# Editing a nanobody against a DUF5753 domain-containing protein

The target, from a DUF5753 domain-containing protein of Streptosporangiaceae: MAVLHPRRVAWEGARIFVVAAKSDAYPWLSENVGHYLGIMYQLQLSETRLRLQAETGAAAAETAYEEVGAWRARLDDLLDTHPGTASILTQLITETTARLP

The starting binder, a 126-residue nanobody: QVQLVESGGGLVQAGGSLRLSCAASGRTISKYAMGWFRQAPGKEREIVGAISSSGAATYYADSVRGRVTISRDYAQNTVYLQMNSLKPEDTAVYYCAANVLTPGSSSYPRSPLDYWGQGTQVTVSS

Computed backbone of the complex, before any changes:
């Protein structure tokens, strides 16, 4: 069984969080991020959603790229300090992906 | 990596105000959500409130809602907690933290948290 490297978990987590932030999967993801990671991460995800909703077209795409970079940094830091969260993040990625079109 | 130092605590009369500061060094905190926490003697640490990286979103615990405000100064790499209408129940050591896990009310195994300050004492006399 291939074990995802922490940096790959951070990359996939960042991409999925940003994609899901503006999708019908957001309520589920927000609740589970709050439950497993806490309010500070949940609050940050709500900010991502607000930024993405405020824009359309090319501006929204640029904002999405910026948000992926920011989330990658946050998740890298989380995995550096709390390596055990890799399994939680992997589960969140899997369940969120299943809820996207 | 990130070092956080709280200041601004002290003794204040009930009904008074204090502003706590959390200065960061070693790294800019502009990409992190920041939180304020407190721990009274014999009690578990509890969140007071949090602010998103851009400052657009905030959270405040019910026990302090309407009496506290969190703000950020990006140029000084600092986060503030303005506390008004202080009550004896607000007596605690106050901590700031960057990007920390704060799982829900369920008990979780947790690693030691990085990016915590050492705390500042607030004492509110009746």
């Amino acid at each position: 069984m291939a074990v995802l490297h922490p940096r790959r978990v951070a990359w996939e987590g960042a991409r999925i969080f940003v994609v899901a932030a503006k999708s019908d999967a957001y309520p589920w993801l927000s609740e589970n991020v709050g439950h497993y990671l806490g309010i500070m991460y949940q609050l940050q995800l709500s900010e991502t959603r607000l930024r993405l909703q405020a824009e359309t077209g090319a501006a929204a795409a640029e904002t999405a790229y910026e948000e992926v970079g920011a989330w990658r940094a946050r998740l890298d830091d989380l995995l550096d300090t709390h390596p055990g969260t890799a399994s939680i993040l992997t589960q969140l990625i899997t369940e969120t992906t299943a809820r996207l079109p | 990596q990130v070092q956080l130092v709280e200041s601004g605590g002290g003794l204040v009369q009930a009904g008074g105000s204090l502003r706590l500061s959390c200065a960061a060094s070693g790294r800019t905190i502009s990409k992190y959500a920041m939180g304020w926490f407190r721990q009274a003697p014999g009690k578990e640490r509890e969140i007071v409130g949090a602010i998103s990286s851009s400052g657009a979103a905030t959270y405040y615990a019910d026990s302090v809602r309407g009496r506290v405000t969190i703000s950020r100064d990006y140029a000084q790499n600092t986060v503030y907690l303005q506390m008004n209408s202080l009550k004896p129940e607000d007596t605690a050591v106050y901590y700031c933290a960057a990007n920390v896990l704060t799982p829900g009310s369920s008990s979780y195994p947790r690693s030691p948290l990085d990016y915590w300050g050492q705390g500042t004492q607030v004492t509110v006399s009746s």

Residues are numbered sequentially along each chain, not by an antibody scheme. The site is largely helical, taking in target residues 34 to 50 and 70 to 88, and the binder meets it mainly through its loops CDR1, CDR2 and CDR3. All structures and binding outcomes here are predictions, with no experimental measurements behind them. Each trial edits the baseline, the best design up to that point.

## Trial 1: Ser111 to Ala

Ser111, in the binder's CDR3, grazes target Thr81 and His82. The Ala variant is predicted to bind about as strongly as the baseline and is set aside. Alanine makes no steady contact, suggesting that the hydroxyl contributes little at this stage.

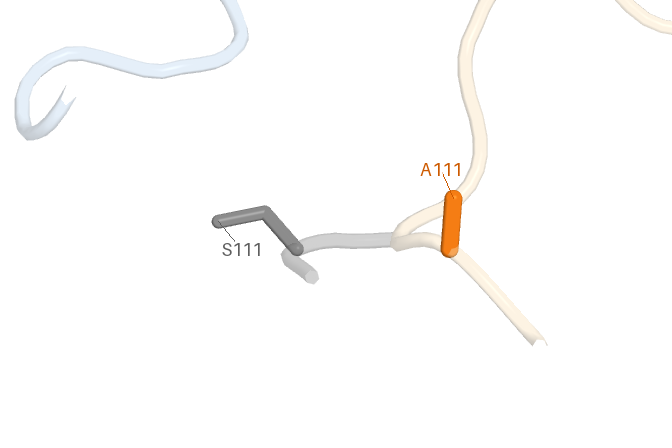
Ser111 to Ala, with the old binder overlaid on the new pose, the old side chain gray and the new orange; target residues, blue in these close-ups, are too distant to appear. The close-ups each come from a single predicted structure, whose polar contacts are dashed; the text counts only contacts that most of the models share.

## Trial 2: Ser52 to Gly

Ser52 in CDR2 rests against target Leu43 and Glu47 and hydrogen-bonds to the latter. Against the baseline, the Gly variant roughly ties on predicted affinity and is not kept. Glycine makes only glancing contact, but the backbone of binder residues 53, 55 and 56 gains hydrogen bonds to Glu47, which may offset the loss.

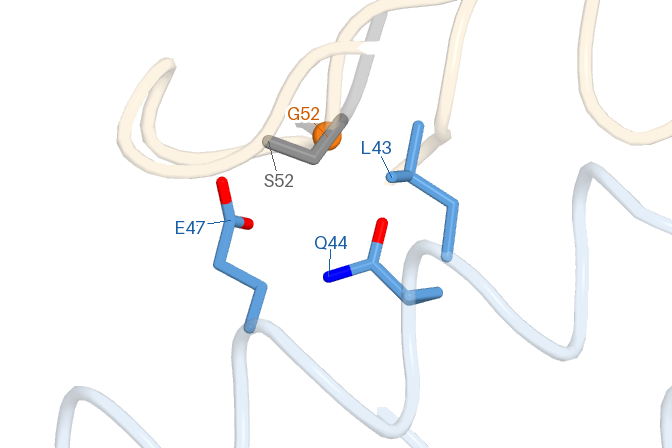
Ser52 to Gly, with target Leu43, Gln44 and Glu47.

## Trial 3: Ala33 to Leu and Asn99 to Asp

Ala33 in CDR1 touches target Met40. Asn99 in CDR3 lies against target Tyr41 and hydrogen-bonds to it and to the backbone of Arg74. With both edits, predicted affinity falls, and the baseline stands.

Leu33 reaches target Gln44 as well, but Asp99 loses the hydrogen bonds, and binder Arg27 loses its salt bridge to target Asp77. Unlike asparagine, aspartate cannot donate a side-chain hydrogen bond to a backbone carbonyl. That could explain the decline, although the leucine may also be responsible.

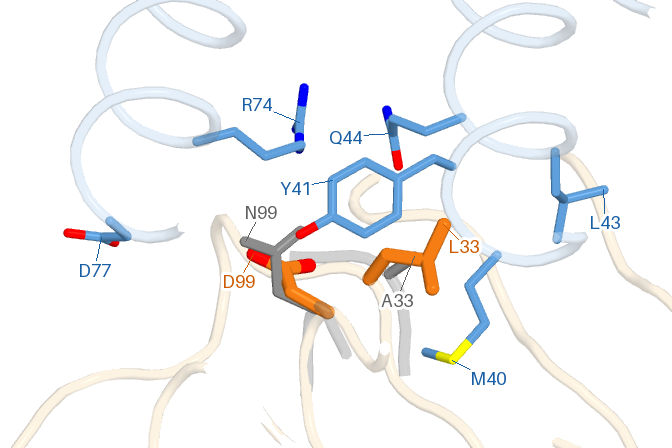
Ala33 to Leu and Asn99 to Asp, with target Met40, Tyr41, Gln44, Arg74 and Asp77.

## Trial 4: Ser53 to Asn and Gly55 to Lys

In CDR2, Ser53 hydrogen-bonds to target Gln44, Glu47 and Arg74, while Gly55 just brushes Glu47. The variant is predicted to bind less strongly than the baseline and is dropped.

Asn53 retains only Gln44, and Lys55 forms no salt bridge with Glu47, though binder Ala56 gains contact there. A small hydroxyl may fit this polar junction better than an amide, but the edits are not tested separately.

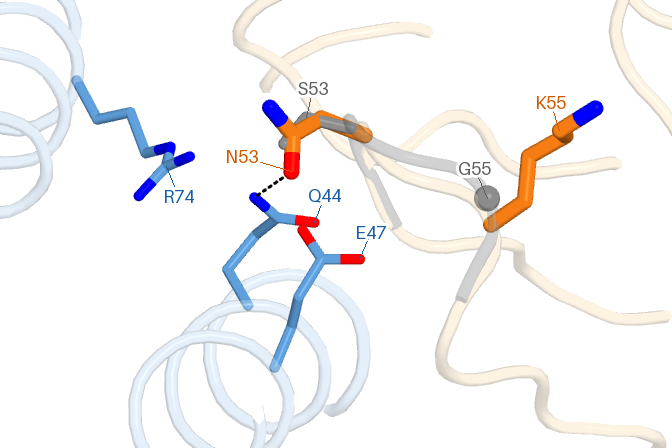
Ser53 to Asn and Gly55 to Lys, with target Gln44, Glu47 and Arg74.

## Trial 5: Ala33 to Pro

This edit changes only Ala33, the CDR1 residue against target Met40. The Pro variant wins on predicted affinity and becomes the baseline.

Proline keeps Met40 and adds target Gln44. Leucine reached the same residues in the losing pair of trial 3, so the advantage may also lie in proline's compact ring and its restraint of the backbone.

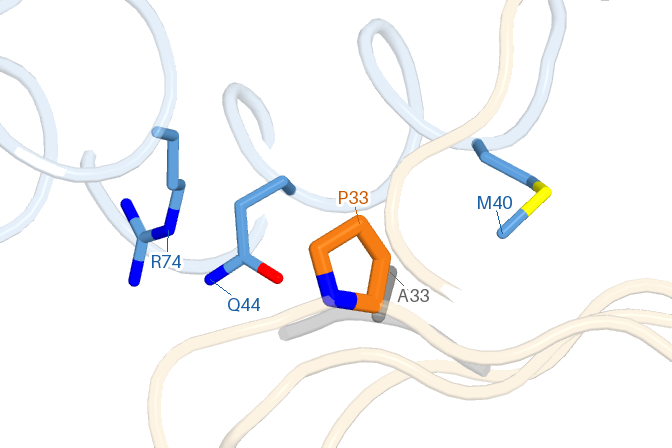
Ala33 to Pro, with target Met40, Gln44 and Arg74.

## Trial 6: Ala57 to Val

Ala57 in CDR2 sits against target Leu43. With valine here, predicted affinity holds about level, and the edit is not adopted. The branched side chain also reaches target Glu47, but this added contact appears insufficient by itself.

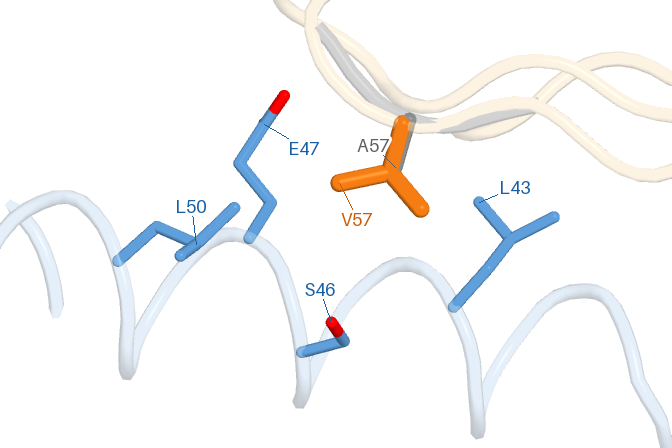
Ala57 to Val, with target Leu43, Ser46, Glu47 and Leu50.

## Trial 7: Ser54 to Ala and Ala57 to Val

Ser54 in CDR2 hydrogen-bonds to target Glu47 through both side chain and backbone, and nearby Ala57 touches target Leu43. The double variant is predicted to bind more strongly than the baseline, and both edits are carried forward.

Ala54 keeps the backbone bond, and binder residues 53, 55 and 56 add their own to Glu47. Val57 contacts target Leu43, Ser46 and Glu47, while binder Gly104 loses its backbone bond to target His35. Since valine alone tied, the gain probably comes from Ala54 or from the combination. Removing the hydroxyl may let the loop settle around the carboxylate, with backbone NH groups as donors.

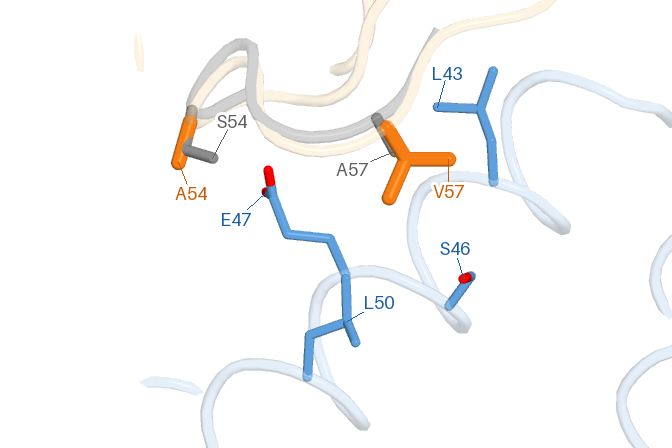
Ser54 to Ala and Ala57 to Val, with target Leu43, Ser46, Glu47 and Leu50.

## Trial 8: Leu113 to Ser

Leu113 in CDR3 leans on target Thr81. The Ser variant about ties on predicted affinity, so leucine stays. Serine still touches Thr81 and hydrogen-bonds to its backbone, perhaps making up for the smaller nonpolar surface.

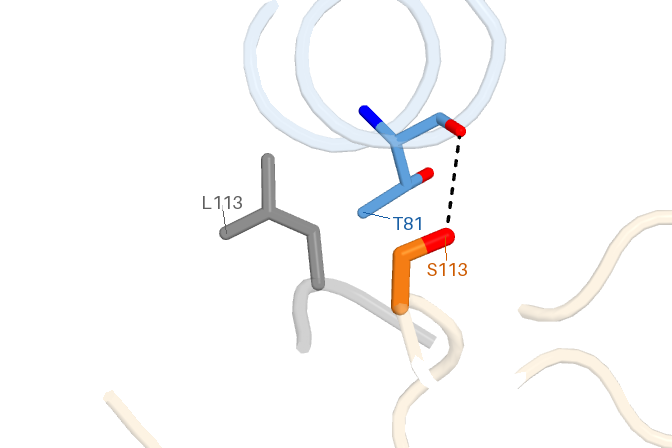
Leu113 to Ser beside target Thr81, with the old binder overlaid on the new pose.

## Trial 9: Pro109 to Asp

Pro109 in CDR3 has no lasting contact with the target. When aspartate replaces it, predicted affinity rises, giving a new baseline.

Asp109 hydrogen-bonds to target His82 through its backbone. Replacing proline frees a backbone NH and loosens the chain, so the benefit may reflect loop geometry more than charge.

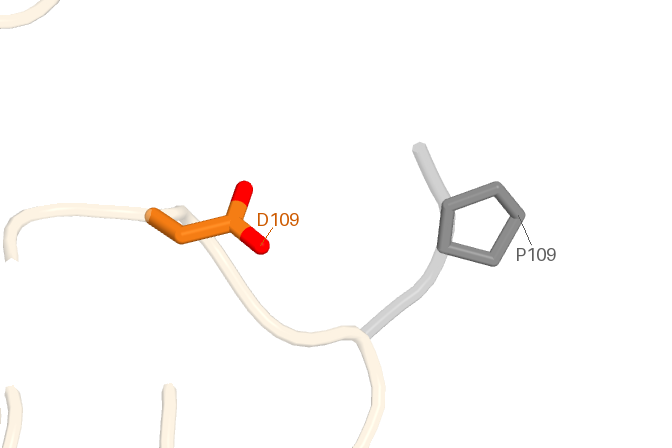
Pro109 to Asp, with the old binder overlaid on the new pose and no target residue near enough to draw.

## Trial 10: Met34 to Leu

Met34 in CDR1 makes marginal contact with target Met40. The Leu variant is predicted to bind about as strongly as the baseline and is left behind. Leucine is equally peripheral. In CDR3, Ser106 gains a hydrogen bond to the backbone of target His35 while Ser111 loses its hold on target Thr81 and His82, changes that may cancel.

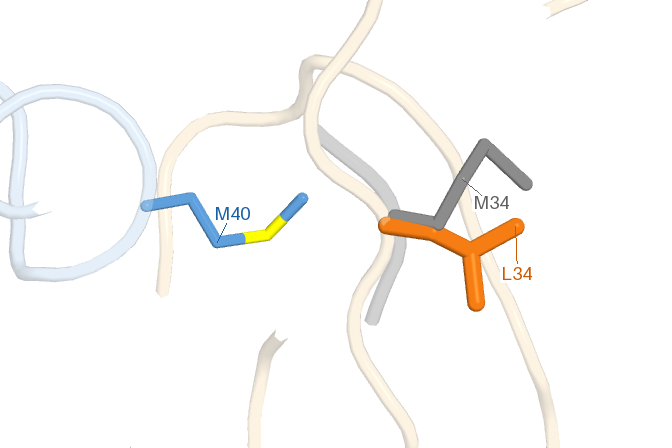
Met34 to Leu, with target Met40.

## Trial 11: Pro33 to Arg and Leu101 to Phe

Pro33 in CDR1 contacts target Met40 and Gln44, and Leu101 in CDR3 nestles among target Leu37, Leu78 and His82. Against the baseline, the variant loses heavily on predicted affinity and is discarded.

The complex cannot be modelled with confidence, so no new contacts can be assigned. Both replacements are larger, and either could crowd the interface; arginine also brings charge to a position beside the nonpolar Met40.

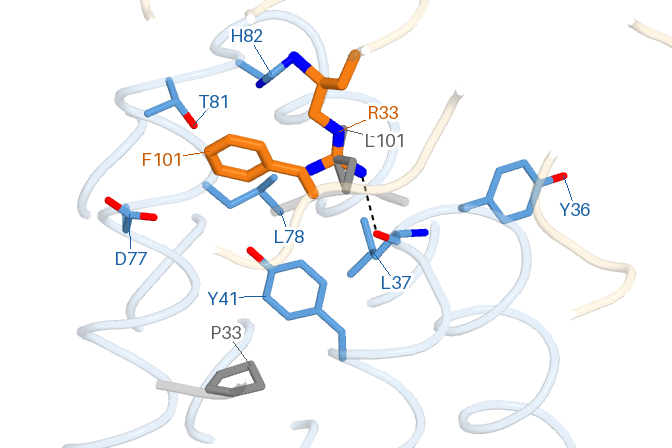
Pro33 to Arg and Leu101 to Phe, with target Tyr36, Leu37, Tyr41, Leu78 and His82.

## Trial 12: Ser106 to Asp

Ser106 in CDR3 lies against target His35, and their backbones share a hydrogen bond. With aspartate, predicted affinity is little changed, and serine is retained. Asp106 preserves both interactions and also touches target Tyr36. A backbone bond needs no particular side chain, which may explain the tolerance.

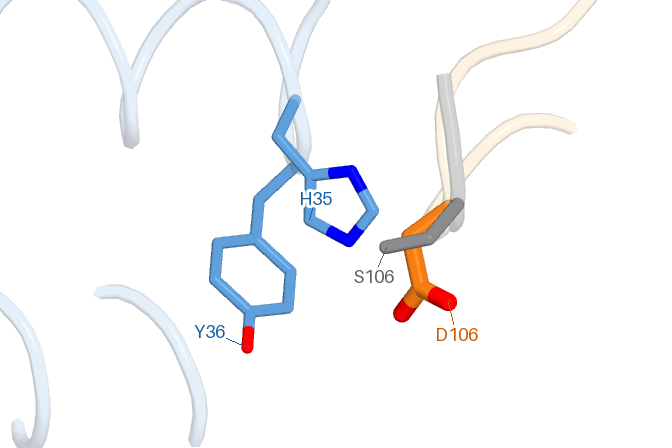
Ser106 to Asp, with target His35 and Tyr36.

## Trial 13: Ser107 to Arg

Ser107 in CDR3 hydrogen-bonds to the backbone of target Tyr36 through both its own backbone and its hydroxyl. The Arg variant is predicted to bind about as strongly as the baseline, which remains in place. Arginine keeps the backbone pairing and lies along target Tyr36 and Ile88, plausibly compensating for the missing hydroxyl.

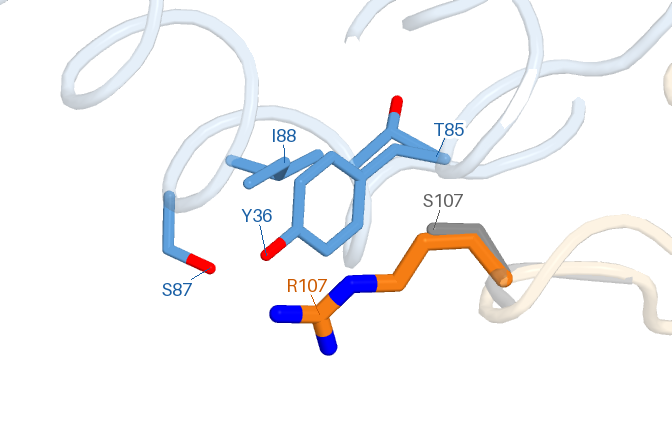
Ser107 to Arg, with target Tyr36, Thr85, Ser87 and Ile88.

## Trial 14: Gly55 to Leu and Ser105 to Glu

Gly55 in CDR2 now makes a backbone hydrogen bond to target Glu47, and Ser105 in CDR3 touches target Leu37. The variant loses by a wide margin on predicted affinity and is not kept.

Leu55 retains the bond and adds contact with target Glu47, Leu50 and Arg51, but binder Ala56 comes away from Glu47, and Val57 from target Ser46. Glu105 has no steady contact. Bulk may distort the CDR2 turn, or a carboxylate may be unwelcome beside Leu37; this pair cannot distinguish the two.

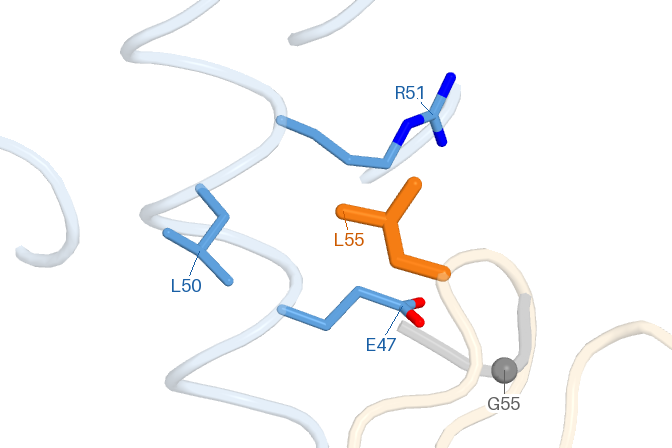
Gly55 to Leu, with target Glu47, Leu50 and Arg51.

## Trial 15: Lys31 to Trp and Ser111 to Tyr

Lys31 in CDR1 hydrogen-bonds through its backbone to target Arg74. In this baseline, Ser111 in CDR3 bonds to the backbone of target Thr81 and touches His82. With both aromatic residues in place, predicted affinity falls, and neither is adopted.

Trp31 keeps its bond and adds target Ala70, while Tyr111 keeps only His82. The lost Thr81 bond may matter, but trial 10 loses it too and ties, so the contacts do not fully explain the decline.

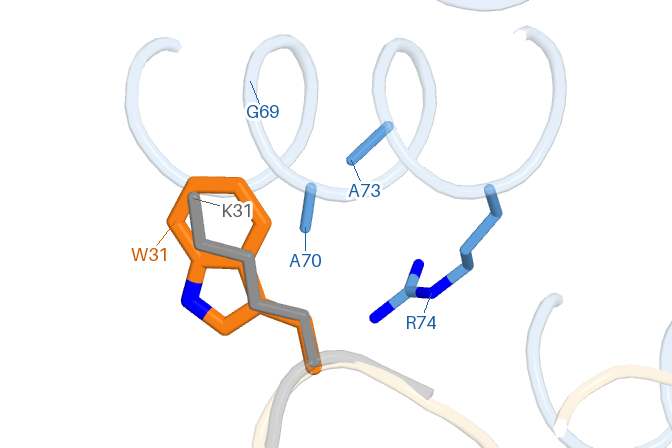
Lys31 to Trp, with target Gly69, Ala70, Ala73 and Arg74.

## Trial 16: Gly55 to Pro and Ser107 to Ile

Gly55 in CDR2 and Ser107 in CDR3 hydrogen-bond through their backbones to target Glu47 and Tyr36, respectively. The variant is predicted to bind less strongly than the baseline and is set aside.

Pro55 touches target Glu47 and Arg51 but has no NH to donate, and binder Ser52 and Ser53 also lose their bonds to Glu47. Ile107 trades its hydrogen bonds for contact with target Tyr36, Thr85 and Ile88. The added packing seems a poor exchange for these bonds, though either edit could be responsible.

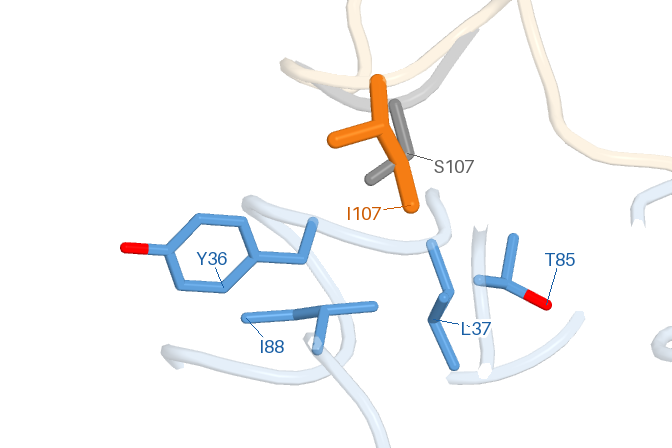
Ser107 to Ile, with target Tyr36, Leu37, Thr85 and Ile88.

## The final design

The best design comes from trial 9 and carries Ala33 to Pro, Ser54 to Ala, Ala57 to Val and Pro109 to Asp. It is predicted to bind far more strongly than the starting nanobody, with a confidently modelled interface.

Its sequence: QVQLVESGGGLVQAGGSLRLSCAASGRTISKYPMGWFRQAPGKEREIVGAISSAGAVTYYADSVRGRVTISRDYAQNTVYLQMNSLKPEDTAVYYCAANVLTPGSSSYDRSPLDYWGQGTQVTVSS

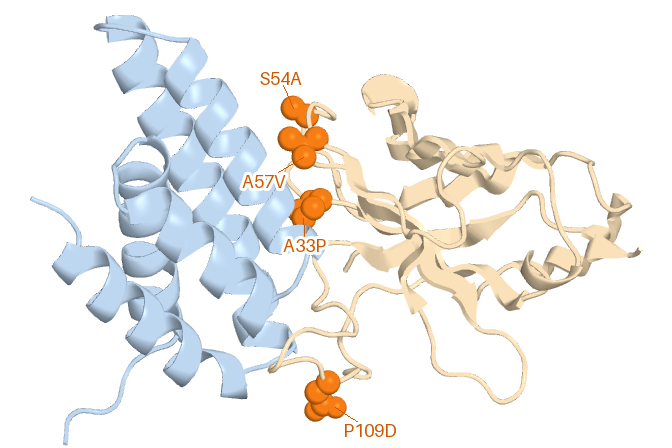
The final complex, with the target pale blue, the binder pale orange and the side chains that differ from the start as orange spheres.

## What this target wants from a binder

The predictions favor a CDR2 of small residues that surrounds target Glu47 with backbone hydrogen bonds from positions 53 to 56. Ser53 also links target Gln44 and Arg74, and Ala54 works well together with Val57, which covers target Leu43. Glycine is the safest choice at 55, since every replacement belongs to a losing pair.

The favored nonpolar contacts are compact: binder Pro33, Phe37 and Val100 against target Met40, and binder Leu101 among target Leu37, Leu78 and His82. Alongside them, the binder's Asn99 amide meets target Tyr41 and Arg74, and binder Arg27 and Tyr32 engage target Asp77. The rest of CDR3 relies largely on backbone bonds, from 106 and 107 to target His35 and Tyr36, and from 109, where aspartate is favored over proline, to target His82.

Modelled binding tolerates Asp106, Arg107 or Ser113 without benefit. The predictions argue against enlarging 33 and 101 together, and against edits that give up the hydrogen bonds at 53 or 99 or disturb the CDR2 turn, though these warnings all rest on paired edits.